Biochemist: The target is the nucleoid occlusion factor SlmA from Gammaproteobacteria: MPRPSRKQAILESLAHELAAQSGNRITTASLAASAGVSEAALYRHFASKAKIFEALIEFAEESVFSRINKVLADSQETVARCYGICYLLLAFADRNPGITRLLLGDALTGENERLHKRVEQFFNRLETQLRQVLREAAMRNEREASVDPEVAARFIVDWSEGRLHHYRRSIFTTSPMDGLEQSWALVVKAVF

The starting minibinder is: MSKEEELRRLEEKLRRLKEEQRRLKEEFKRTPPGSPRGKELKEQIQEVKTDINIVKIKILVAKE

Predicted starting complex, target first:
């Protein structure tokens, strides 16, 4: 892997500070210090703190949804497709505690309203993907949900978010992957 | 567990599942399709298909 750019180093510093959960408000000064750059250099790469947060959310979107697209492009069975969407999200979060905190919104208190809407859109996009997979099952001659696709998609997203909330509440000690297979088996019984 | 250990375990699981799938499909060929055992085998083949796809997803994630 090539040496990280200054932009990447700044983003890694933000993710690190988010994961630390110090309770202190994150400032451009603290991020610059943590990244080993001047505040002026930080501003050359990002016009504002909000832009740094936005770039980190964009990284999460690209990481999760590009992989989801790969899984869905392969010929897959409906249960495995739904599992794959959830697995990719939960595995990403497991490796990225600071970004998980950001996606759950509690680090955005006092931040730009656009950022709150941006993280809401992340989960809305996941729900839309699940709904699409579930609606397509009949046309693809695959296993169908036993309940309305809208209900099933919402249930699965809510279940996934609950695992992320537990991870954050435990100060990142209870992995979202812990007991995943047994928990997923309950989801399958409920939805399929 | 290291990334390499996880990948080894997943790839071994995939190999075992593909062998099980082959075995179930061979038995299905020798079984009347409408019989109780034929119906059971069809369900087992579907379950193994789902498991194979799930393991492939886990391998994809583990390689990153």

Structural biologist: Every structure here, and every gain, loss or tie, is computed rather than measured.

Biochemist: What does I57N+L60F do?

Structural biologist: In the binder's second helix, Ile57 packs against the target's Val71 and Gly84, while Leu60 grazes Val71. The variant scores below the starting design, with no reliable pose. Asparagine may be too polar for that patch, or phenylalanine too bulky.

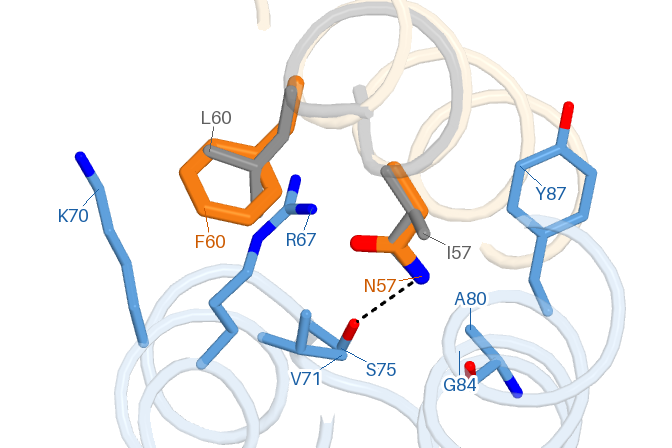
I57N+L60F near target Val71 and Gly84, with old side chains gray, new ones orange and target residues blue. Only one of the repeated predictions is pictured each time, with dashes for its possible hydrogen bonds; the description keeps to bonds found in a majority of the models.

Biochemist: And Q46W, earlier in that helix?

Structural biologist: Gln46 only brushes the target's Glu77. Tryptophan comes out far behind, and the binder's placement becomes uncertain. So faint a contact doesn't explain that, though the large ring may be hard to accommodate.

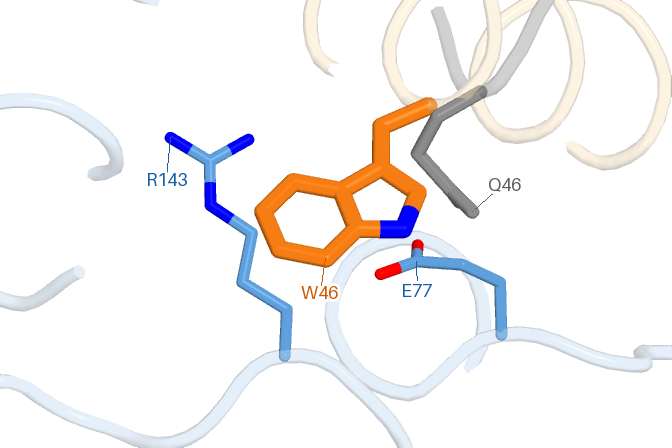
Q46W with target Glu77 and Arg143.

Biochemist: What about Q46A+E64A?

Structural biologist: Besides trimming Gln46, this removes the binder's terminal Glu64 side chain, which forms a salt bridge with the target's Arg67. It scores below the parent sequence and lacks a dependable pose. Losing the charge pair could matter, but the mutations aren't separated.

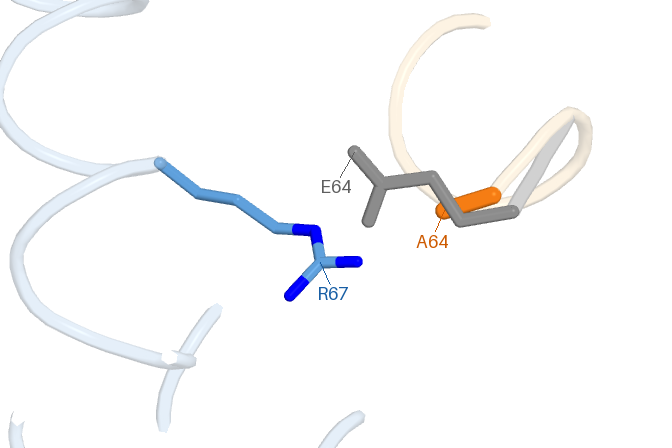
E64A with target Arg67.

Biochemist: How does T50S fare?

Structural biologist: Thr50, in the second helix, hydrogen-bonds to the target's Glu77 and packs against it and Val79. Serine comes out far ahead, making this the parent sequence. It keeps the hydrogen bond and the Val79 contact, and adds a hydrogen bond to target Arg143. Binder Gln46, Lys49 and Asn53 also gain contacts with target Arg143, Glu142 and Glu77, respectively, Lys49 through a salt bridge. Dropping the methyl group probably lets the helix settle against these loops.

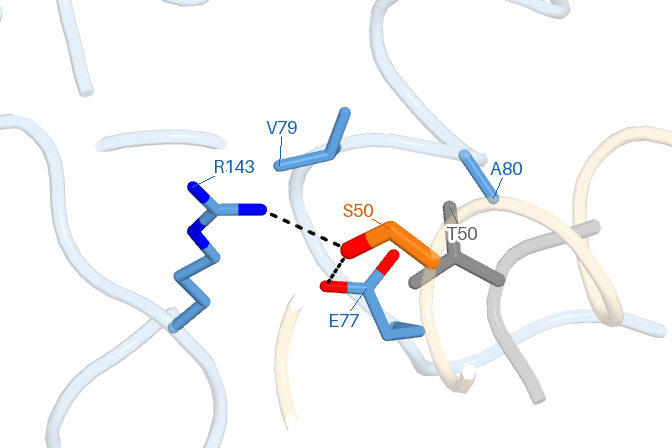
T50S with target Glu77, Val79 and Arg143.

Biochemist: Then S50L+K58Q?

Structural biologist: Ser50 holds those hydrogen bonds, while binder Lys58 lies against the target's Tyr83 and Tyr87 and pairs with Glu181. The variant scores far below the parent sequence, with no trustworthy pose. It gives up both a hydroxyl and a charge, so either mutation could be responsible.

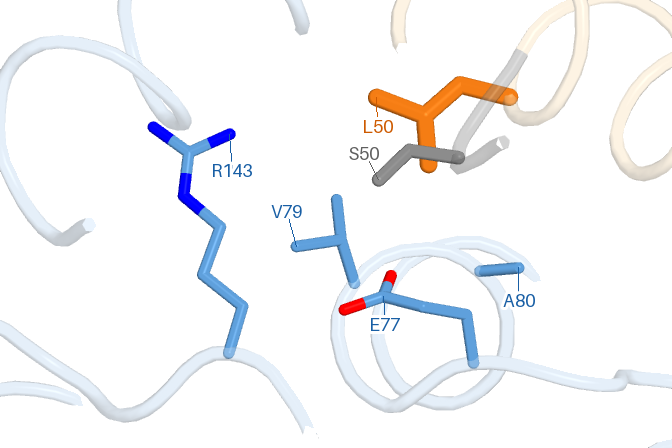
S50L with target Glu77, Val79 and Arg143.

Biochemist: What happens with S50K?

Structural biologist: It replaces the hydroxyl linking the target's Glu77 and Arg143, and falls far behind in the prediction. The lysine finds no lasting partner and the binder shifts. The contacts that arrived with serine vanish, while binder Asn53, Ile57 and Leu60 move onto target Ala80, Tyr87 and Lys70. Lysine seems too long here, even with a glutamate nearby.

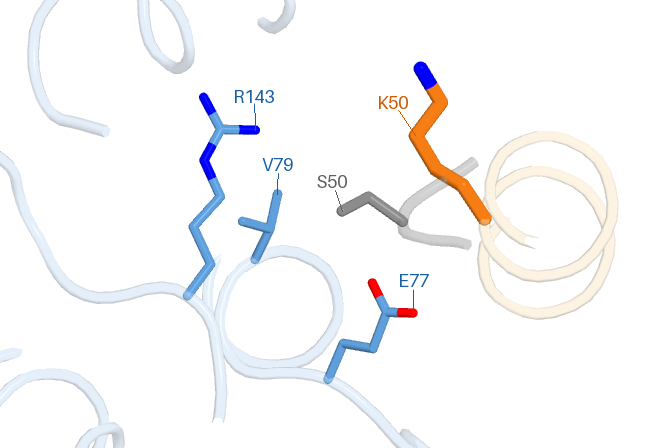
S50K with target Glu77, Val79 and Arg143.

Biochemist: And K13L, in the first helix?

Structural biologist: Lys13 has only a glancing contact with the target's Glu181. The variant scores level with the parent sequence and isn't kept. Leucine makes no persistent target contact, suggesting this position contributes little in this design.

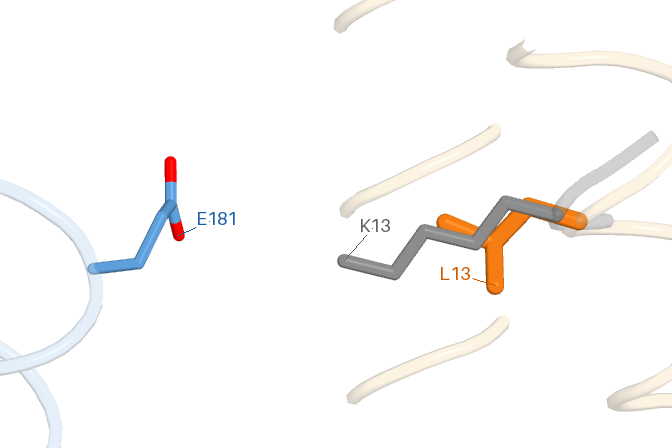
K13L with target Glu181.

Biochemist: What does K58L+L60M give?

Structural biologist: Lys58 has its tyrosine contacts and salt bridge, and Leu60 now rests on the target's Asp74. The pair scores above the parent sequence and replaces it. Leu58 still packs against target Tyr83 and Tyr87, without the Glu181 bridge, and Met60 reaches both Val71 and Asp74, although binder Val61 loses touch with Tyr87. Leucine may suit the aromatic rings, and flexible methionine may fit its spot better, but neither can be credited alone.

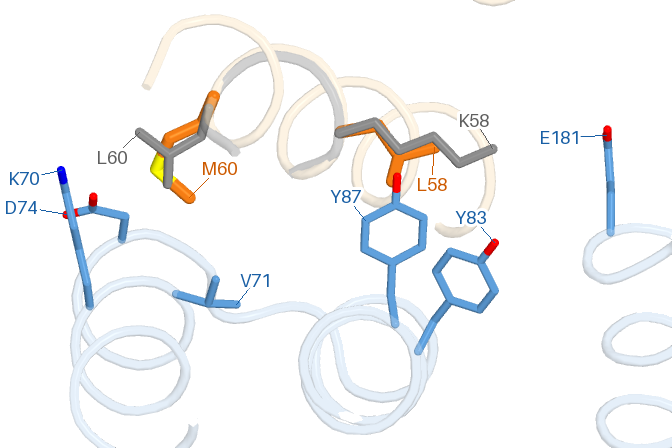
K58L+L60M with target Val71, Asp74, Tyr83, Tyr87 and Glu181.

Biochemist: How about I57E?

Structural biologist: Ile57 now sits against the target's Val71, Ser75 and Ala80. Glutamate lands far below the parent sequence, and no convincing pose emerges. Burying a charge on this largely nonpolar patch is probably costly.

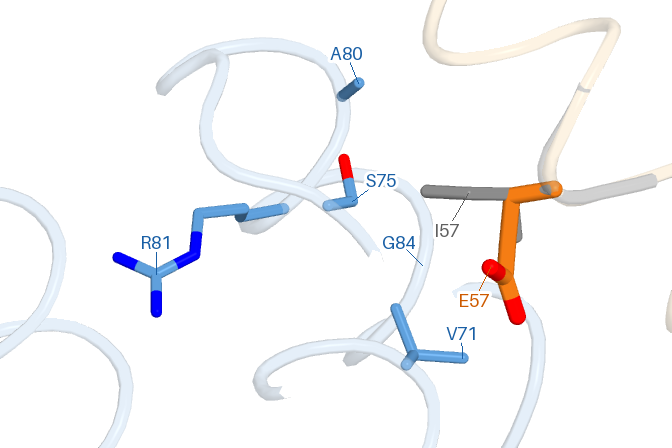
I57E laid onto the earlier design's pose, with target Val71, Ser75 and Ala80.

Biochemist: And E47Y?

Structural biologist: Glu47, in the second helix, just skims the target's Arg143. This variant comes out behind. Tyrosine packs against the arginine, but binder Ser50 loses its hydrogen bond to it. The new contact apparently doesn't repay that loss, and removing a negative charge near the arginine may also hurt.

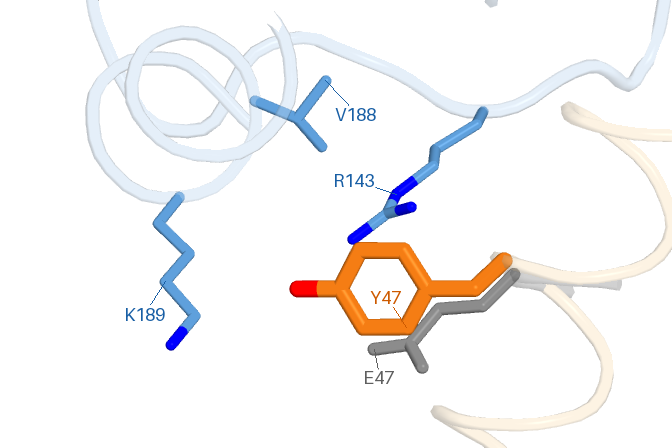
E47Y with target Arg143, Val188 and Lys189.

Biochemist: What does I54F do?

Structural biologist: Ile54, a turn beyond Ser50, nestles against the target's Ala80 and Tyr83. Phenylalanine scores far below the parent sequence and leaves the pose unresolved. Both side chains are hydrophobic, so the ring's size or shape is the likely problem.

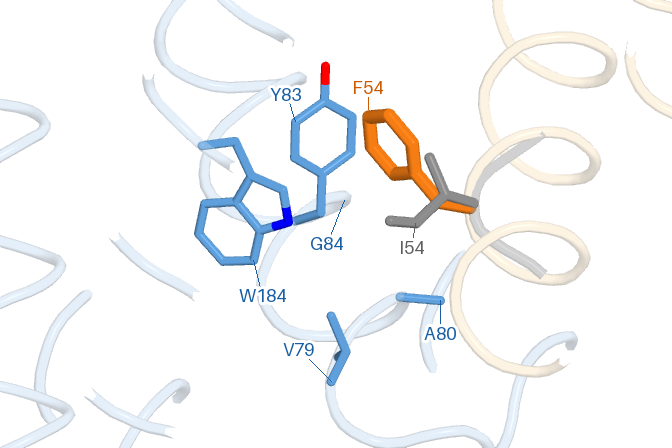
I54F laid onto the earlier design's pose, with target Ala80 and Tyr83.

Biochemist: What about E64D?

Structural biologist: Glu64 now forms salt bridges with the target's Arg67 and Lys70. The prediction is essentially a tie, and glutamate stays. The shorter aspartate keeps only the Arg67 bridge, which suggests the Lys70 pairing adds little.

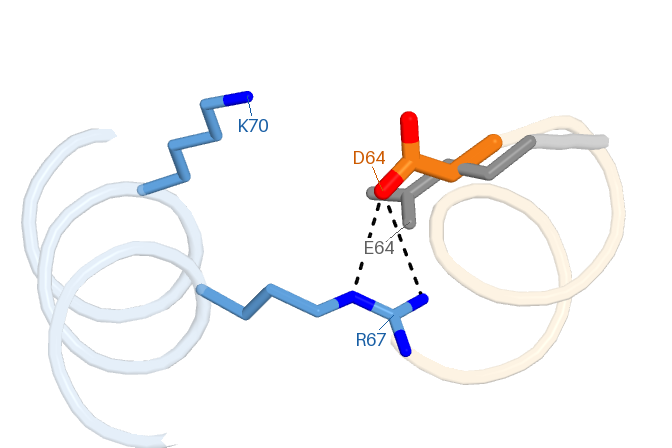
E64D with target Arg67 and Lys70.

Biochemist: And S50L by itself?

Structural biologist: Ser50 still bonds to the target's Glu77 and Arg143 and touches Val79. Leucine comes out far behind, with no settled pose, so it does harm without K58Q. It cannot form those side-chain hydrogen bonds and probably crowds a site where even threonine seems too large.

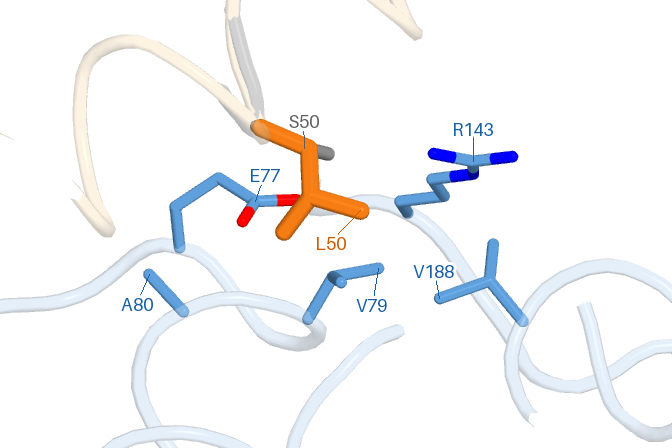
S50L laid onto the earlier design's pose, with target Glu77, Val79 and Arg143.

Biochemist: How does K13R+Q46R compare?

Structural biologist: In the current parent sequence, Lys13 forms a salt bridge with the target's Glu181, and Gln46 leans on its Arg143. The variant scores below it. Arg13 preserves the bridge, while Arg46 keeps the packing but brings positive charge beside Arg143. Repulsion is a plausible cause, though Q46R isn't isolated.

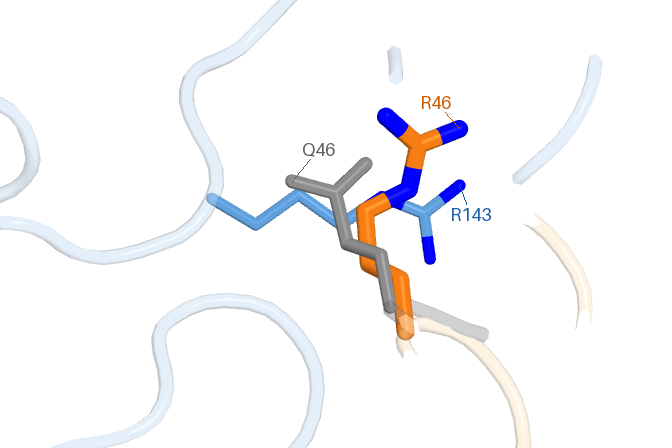
Q46R with target Arg143.

Biochemist: And K13Q+K49E?

Structural biologist: Lys13 pairs with the target's Glu181, while binder Lys49 packs against Glu77 and pairs with Glu142. The variant falls far behind, without a credible pose. Glu49 would face acidic neighbours, and the earlier tolerance of K13L points toward K49E as the cause. However, Lys13 had no salt bridge then, so both may contribute.

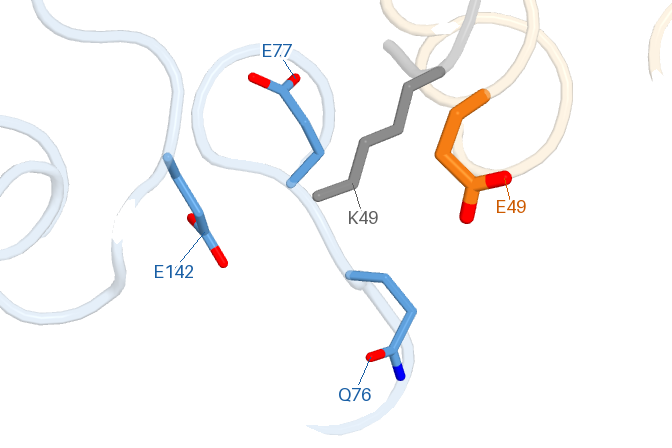
K49E with target Glu77 and Glu142.

Biochemist: Which design comes out best overall?

Structural biologist: The one carrying T50S+K58L+L60M, which scores far above the start and has a confidently predicted interface: MSKEEELRRLEEKLRRLKEEQRRLKEEFKRTPPGSPRGKELKEQIQEVKSDINIVKILIMVAKE

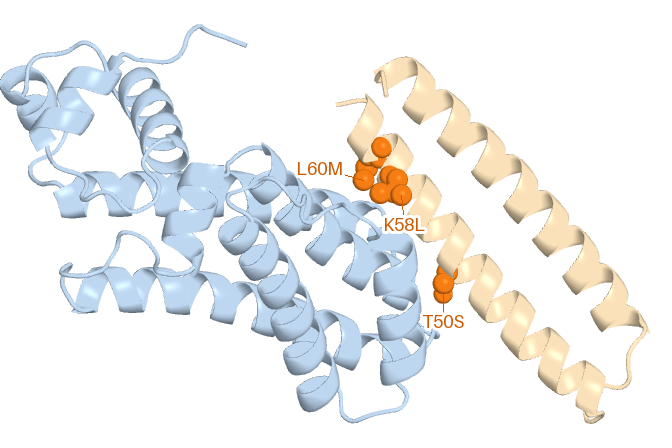
The final complex, with the target pale blue, the binder pale orange and side chains that differ from the start as orange spheres.

Biochemist: So what does this target want from a binder?

Structural biologist: The predictions favor an interface carried mainly by the binder's second helix. Position 50 does best with serine, whose small hydroxyl side chain bonds to the target's Glu77 and Arg143. Around it, they favor keeping Lys49 opposite target Glu142, Gln46 against Arg143, and Glu47.

Further along, they favor aliphatic side chains: Ile54 against target Ala80 and Tyr83, Ile57 against Val71 and Ala80, and, as a pair, Leu58 on Tyr83 and Tyr87 with Met60 on Val71 and Asp74. At binder position 64, either acidic residue serves opposite target Arg67.

They disfavor larger side chains at binder position 50, aromatic rings at 46, 47 and 54, and negative charge at 57. Less certainly, because those mutations came in pairs, they argue against asparagine at 57 and against placing like charges beside the target's Arg143 or Glu142.